# Tuning an antibody against an XRE family regulator

The target is a bacterial transcriptional regulator of the XRE family: MHDYDIRSKIGLRIKELRAERGVSQEEFANLIGMSRSYFGEVETGKRNVAAVNLEKIAKGLGVSLAEFFDSEFFGE

The starting binder is an antibody Fv: VH: QVQLQESGPGLVEPSGTLSLTCAVSGGSISPIQLYTWVRQTPGTGLEWIGEIFRAPITFYNPSLKSRVTISVDKSKNQFSLKLSSVIAADTAAYYCARIELTLYALAYWGQGTLVTVSS VL: DIQMTQSPSSLSASVGDRVSITCRASQNIDDFLNWYQQKPGKAPKLLINADQELASGVPSRVSGSGSGTDFTLTISSLQSEDFATYYCQQMLYDHGTFGQGTKVEIK

The site is mostly helical. The antibody's heavy chain (HC) covers a hydrophobic patch formed by the target's Y4, L12 and F73, along with the charged K15 and E16. The light chain (LC) meets a more polar surface that includes R18, Q25, R36, S37, E41 and K46.

Binder residues always carry an HC or LC label, and unlabelled residues belong to the target. Numbering is sequential along each chain. All structures and outcomes here are a model's predictions, plausible but untested by experiment.

## The CDR3 loops

The first mutant, LC D94->W, sharply reduces predicted binding. In the starting design, this CDR-L3 aspartate forms a salt bridge with R18 and hydrogen bonds with Q25, despite lying near the negative E43. With tryptophan, the model cannot place the antibody reliably. Lost charge and added bulk could both be responsible.

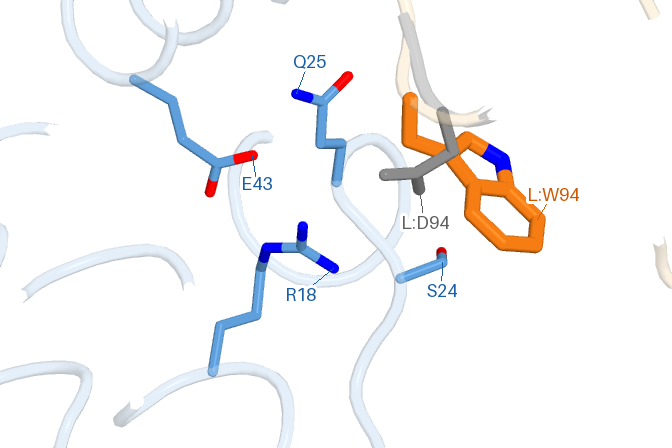
LC D94->W beside target R18, Q25 and E43, with the old side chain in gray, the new one in orange and target residues in blue. Throughout, dashed lines are the polar contacts of just the one model drawn; the discussion ignores those that don't recur across predictions.

With HC Y104->M, predicted affinity falls. The CDR-H3 tyrosine rests against T44, and a flexible methionine may be a poor stand-in for its flat ring. The mutant's position on the target is too uncertain to confirm this.

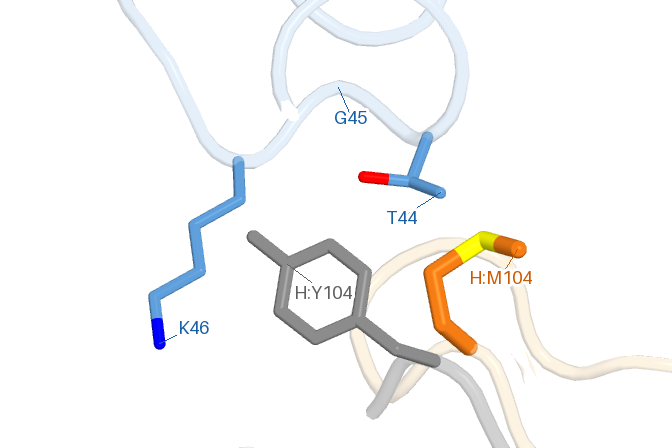
HC Y104->M near target T44, G45 and K46.

LC D94->S also reduces predicted binding, though less than tryptophan does. Again, no dependable complex emerges. Because serine is small, crowding cannot explain both results, which suggests that the aspartate's pairing with R18 matters. The starting sequence remains the best design so far.

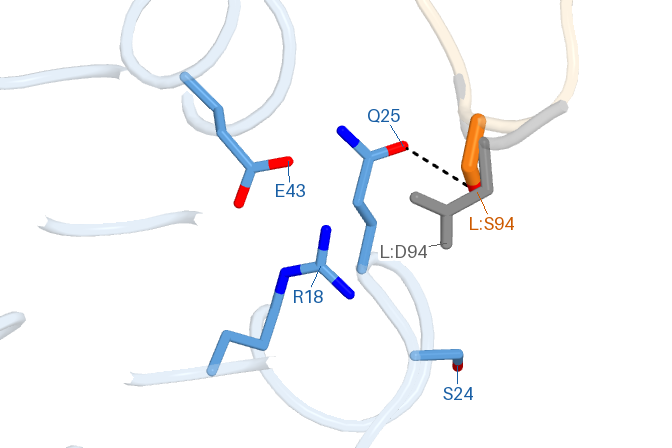
LC D94->S with target R18, S24, Q25 and E43.

## The light chain along R36 to E41

The modelled interface improves with LC Q27->Y. The glutamine in CDR-L1 makes a hydrogen bond to R36, whereas the tyrosine lies against that residue. An aromatic ring offers a broad face to arginine's flat, charged end, which may be worth more than the hydrogen bond. This substitution is carried forward.

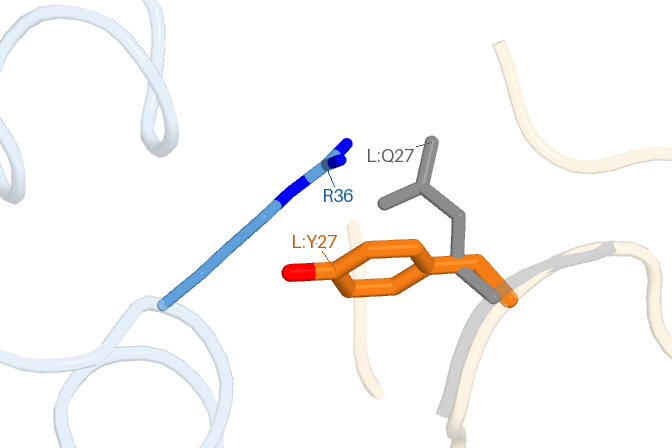
LC Q27->Y next to target R36.

LC Y93->F leaves predicted binding essentially unchanged. Either ring contacts R36 and S37, so the hydroxyl seems to contribute little. A new contact elsewhere, between HC F53 and L12, brings no clear benefit, and the tyrosine stays.

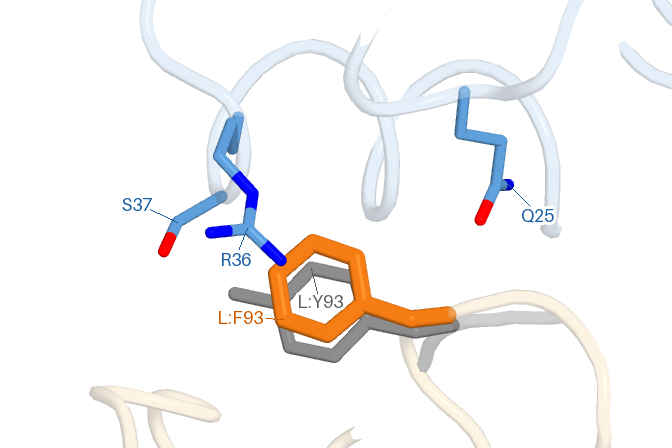
LC Y93->F among target Q25, R36 and S37.

One position earlier, LC L92->G lowers predicted affinity. Leucine covers S37, G40 and E41, and glycine trades that packing for a backbone hydrogen bond to Q25. Its neighbours loosen too: LC Y93 stops packing against S37, and LC D94 against Q25. Some added heavy chain packing does not compensate. Since G40 has no side chain, leucine probably fills a shallow hollow on the target helix.

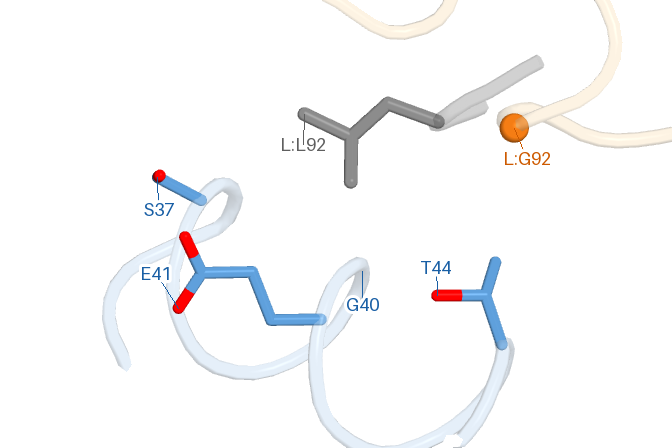
LC L92->G facing target S37, G40, E41 and T44.

## Around Y4 and K15

HC T102->S makes no real difference to predicted binding. This CDR-H3 threonine only grazes Y4, and serine has no consistent contact with the target, so there seems to be little at stake. Although HC I57 picks up a contact with E16, the substitution is not kept.

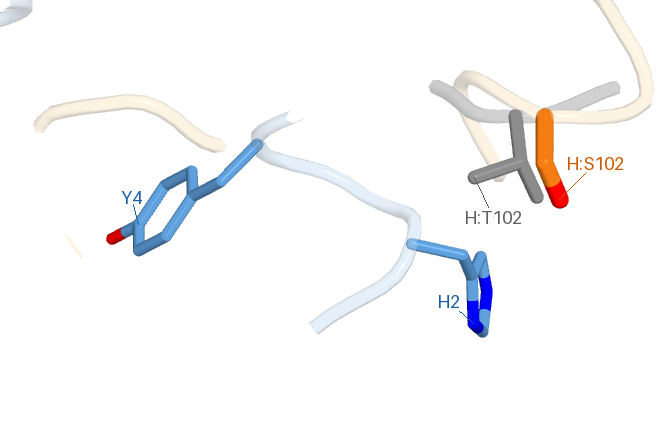
HC T102->S near target H2 and Y4.

Predicted affinity falls steeply with HC E51->R. The CDR-H2 glutamate forms a salt bridge with K15, and the mutant has no trustworthy bound arrangement. Arginine would put a longer, positive side chain beside the lysine, probably turning attraction into repulsion.

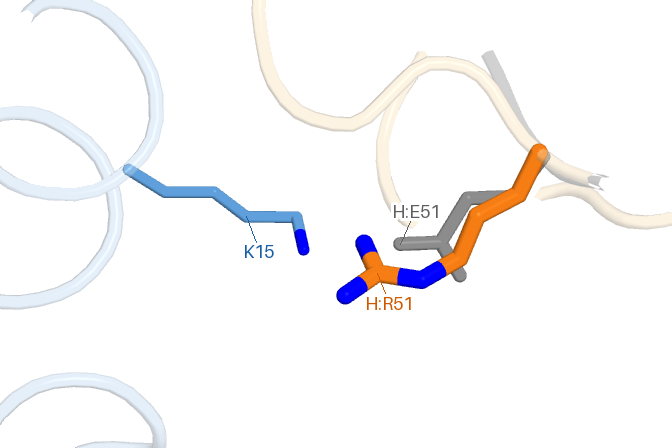
HC E51->R beside target K15, overlaid on the earlier design's pose.

## The light chain's polar surroundings

LC D94->W, now tried in the design carrying LC Q27->Y, again greatly reduces predicted binding. The aspartate's links to R18 and Q25 give way to a complex the model cannot settle. The tyrosine at R36 evidently does not make up for the disruption here.

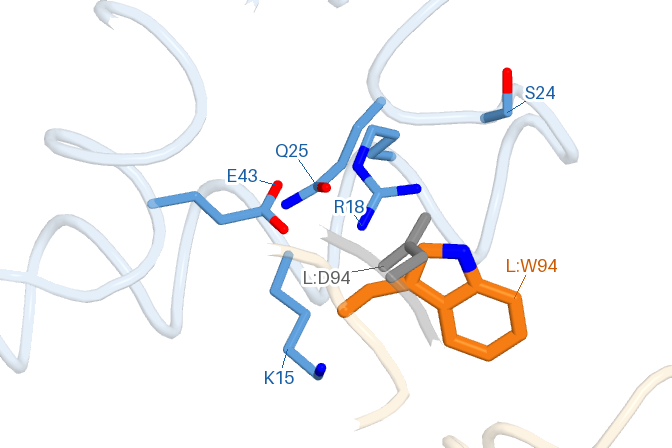
LC D94->W with target K15, R18, Q25 and E43.

With LC D51->W, predicted affinity holds about steady. The CDR-L2 aspartate's salt bridge to K46 disappears, but tryptophan packs against the target's H2 and hydrogen bonds to it, while LC E53 gains a hydrogen bond to the backbone of M1. The exchange appears roughly even, and the aspartate is retained.

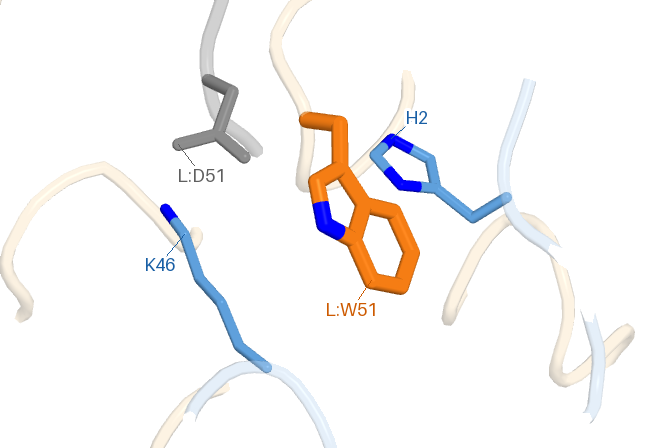
LC D51->W with target H2 and K46.

The modelled interface deteriorates badly with LC L92->R. Where leucine fits over S37, G40 and E41, arginine yields no reliable placement, even with E41 as a possible charge partner. Taken with the glycine mutant, this suggests that the spot suits a medium-sized nonpolar side chain.

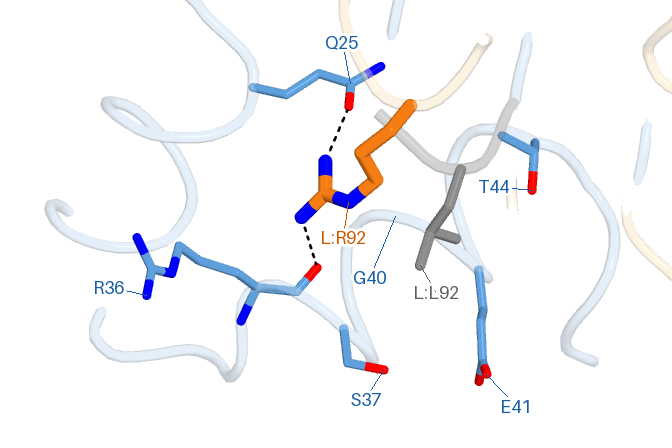
LC L92->R near target R36, S37, G40, E41 and T44.

## The heavy chain at E16 and T44

HC R54->N raises predicted affinity by a large margin. The CDR-H2 arginine forms salt bridges with E16 and E72 and touches F73. Asparagine keeps the F73 contact and hydrogen bonds to E16. Around it, HC F53 gains packing with L12, HC I57 with E16 and HC F59 with R18, although LC L92 loses touch with S37.

A shorter side chain may let the whole loop sit closer, outweighing the lost salt bridges. This mutant becomes the best design so far.

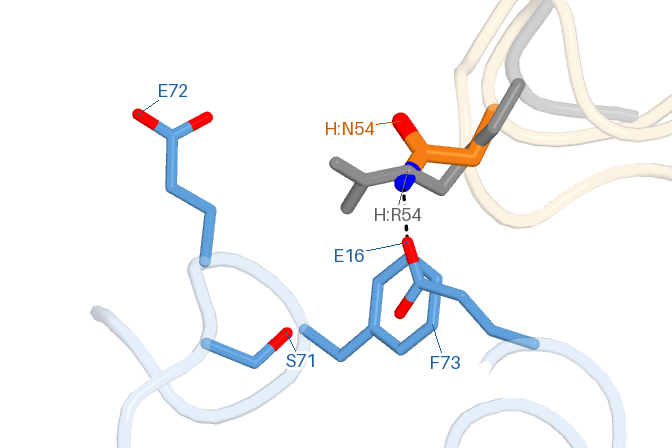
HC R54->N among target E16, S71, E72 and F73.

Predicted binding is reduced by HC Y104->P. Proline gives up the tyrosine's packing against T44 and only brushes K46. A new backbone hydrogen bond from HC T102 to K46 does not offset the change. Proline also constrains the backbone, but since methionine fares poorly too, the missing ring is the simpler shared explanation.

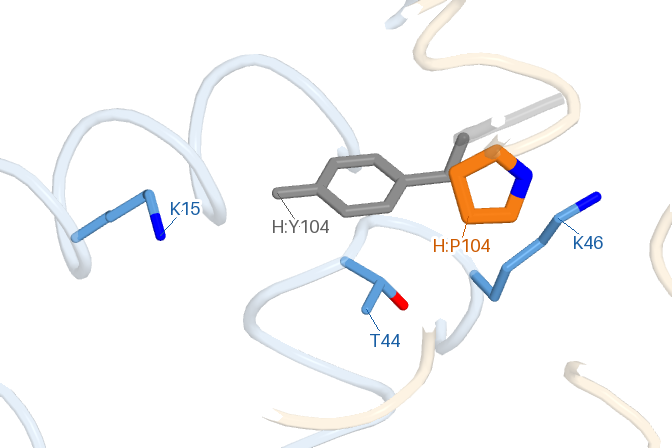
HC Y104->P with target K15, T44 and K46.

HC I57->K makes the modelled interface deteriorate. Isoleucine lies against E16, while lysine reaches both E16 and E20 and forms salt bridges with them. Elsewhere the changes are mixed: LC D51 gains a salt bridge with K46, for example, while LC D94 loses one with K15 and HC F53 parts from F73.

These contacts do not clearly explain the result. Exposed charge pairs often barely repay the cost of shedding water and immobilizing a flexible side chain, which may apply here. The isoleucine stays.

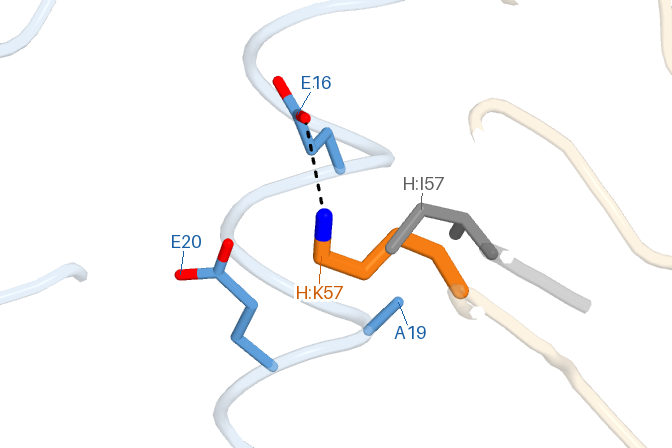
HC I57->K alongside target E16, A19 and E20.

## CDR-L1 opposite E41

Predicted binding is improved by LC F32->N. Phenylalanine presses a nonpolar ring against E41 and K46, whereas asparagine hydrogen bonds to both. Its amide can donate to the glutamate and accept from the lysine, which probably suits this charged surface better. Nearby, LC D30 gains a hydrogen bond to S37 and LC D31 a salt bridge to K46. The apparent costs are that LC D31 now sits near the like-charged E41 and HC L103 loses its backbone hydrogen bond to K46. The substitution is kept.

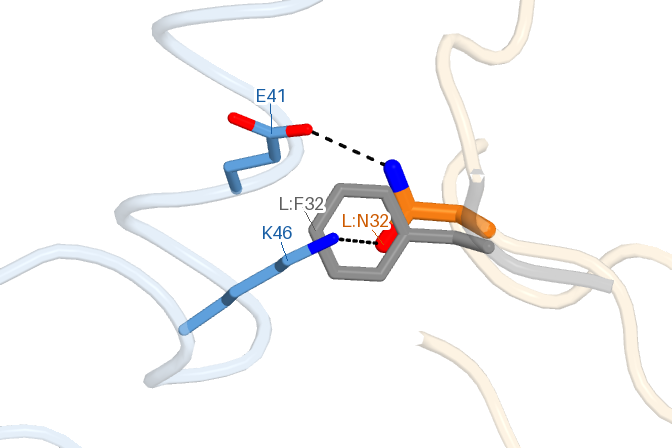
LC F32->N facing target E41 and K46.

LC D30->N leaves predicted affinity about where it is. The aspartate hydrogen bonds to S37 but sits close to the negative E41. Asparagine removes that charge conflict and bonds to E41 instead, while HC P31 and HC I32 lose contact with M1. Gains and losses may cancel, and the aspartate remains.

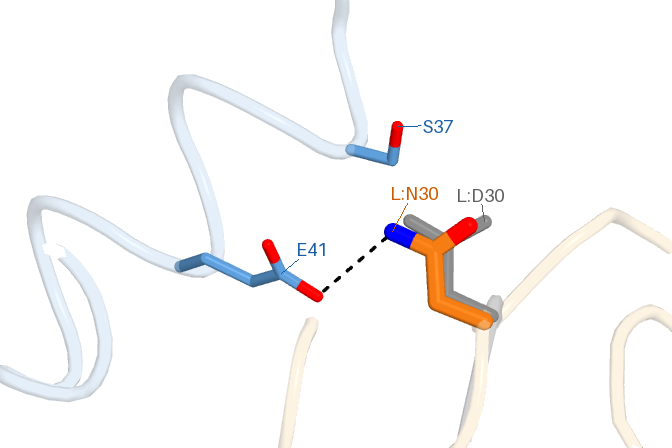
LC D30->N beside target S37 and E41.

## What the target asks of a binder

The best design overall combines LC Q27->Y, HC R54->N and LC F32->N, and its predicted binding is much improved over the start: VH: QVQLQESGPGLVEPSGTLSLTCAVSGGSISPIQLYTWVRQTPGTGLEWIGEIFNAPITFYNPSLKSRVTISVDKSKNQFSLKLSSVIAADTAAYYCARIELTLYALAYWGQGTLVTVSS VL: DIQMTQSPSSLSASVGDRVSITCRASYNIDDNLNWYQQKPGKAPKLLINADQELASGVPSRVSGSGSGTDFTLTISSLQSEDFATYYCQQMLYDHGTFGQGTKVEIK

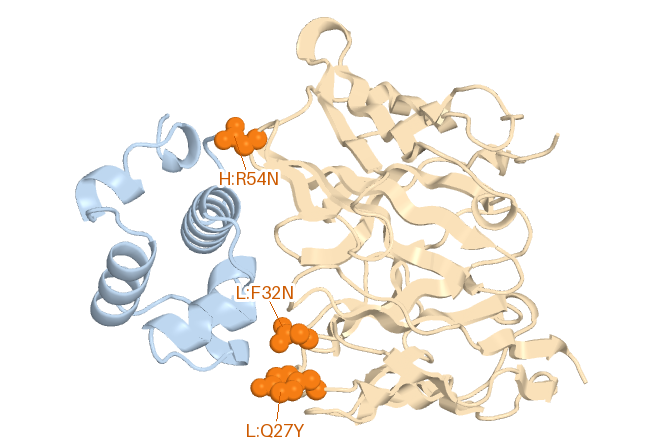
The final complex, with the target in pale blue, the binder in pale orange and the side chains that differ from the start as orange spheres.

The predictions favor acidic side chains opposite the target's K15 and R18, supplied by HC E51 and LC D94. They also favor leucine at LC 92 over G40, tyrosine at HC 104 against T44, and aromatic rings at LC 27 and LC 93 beside R36. In the confidently modelled final complex, HC I32, HC L34, HC F53 and HC L101 cover the patch of Y4, L12 and F73, though no mutant tests them.

Near E16, and between E41 and K46, the predictions prefer compact, neutral hydrogen bonding groups: asparagine at both HC 54 and LC 32. There appears to be some freedom at HC 102, LC 30 and LC 51, each of which tolerates the substitution tried.

The changes to avoid are removing the acids at HC 51 or LC 94, stripping away the packing at LC 92 or HC 104, and adding long positive side chains simply because a target glutamate is nearby. At HC 54, HC 57 and LC 92 alike, the model prefers a shorter, uncharged residue to the arginine or lysine tested.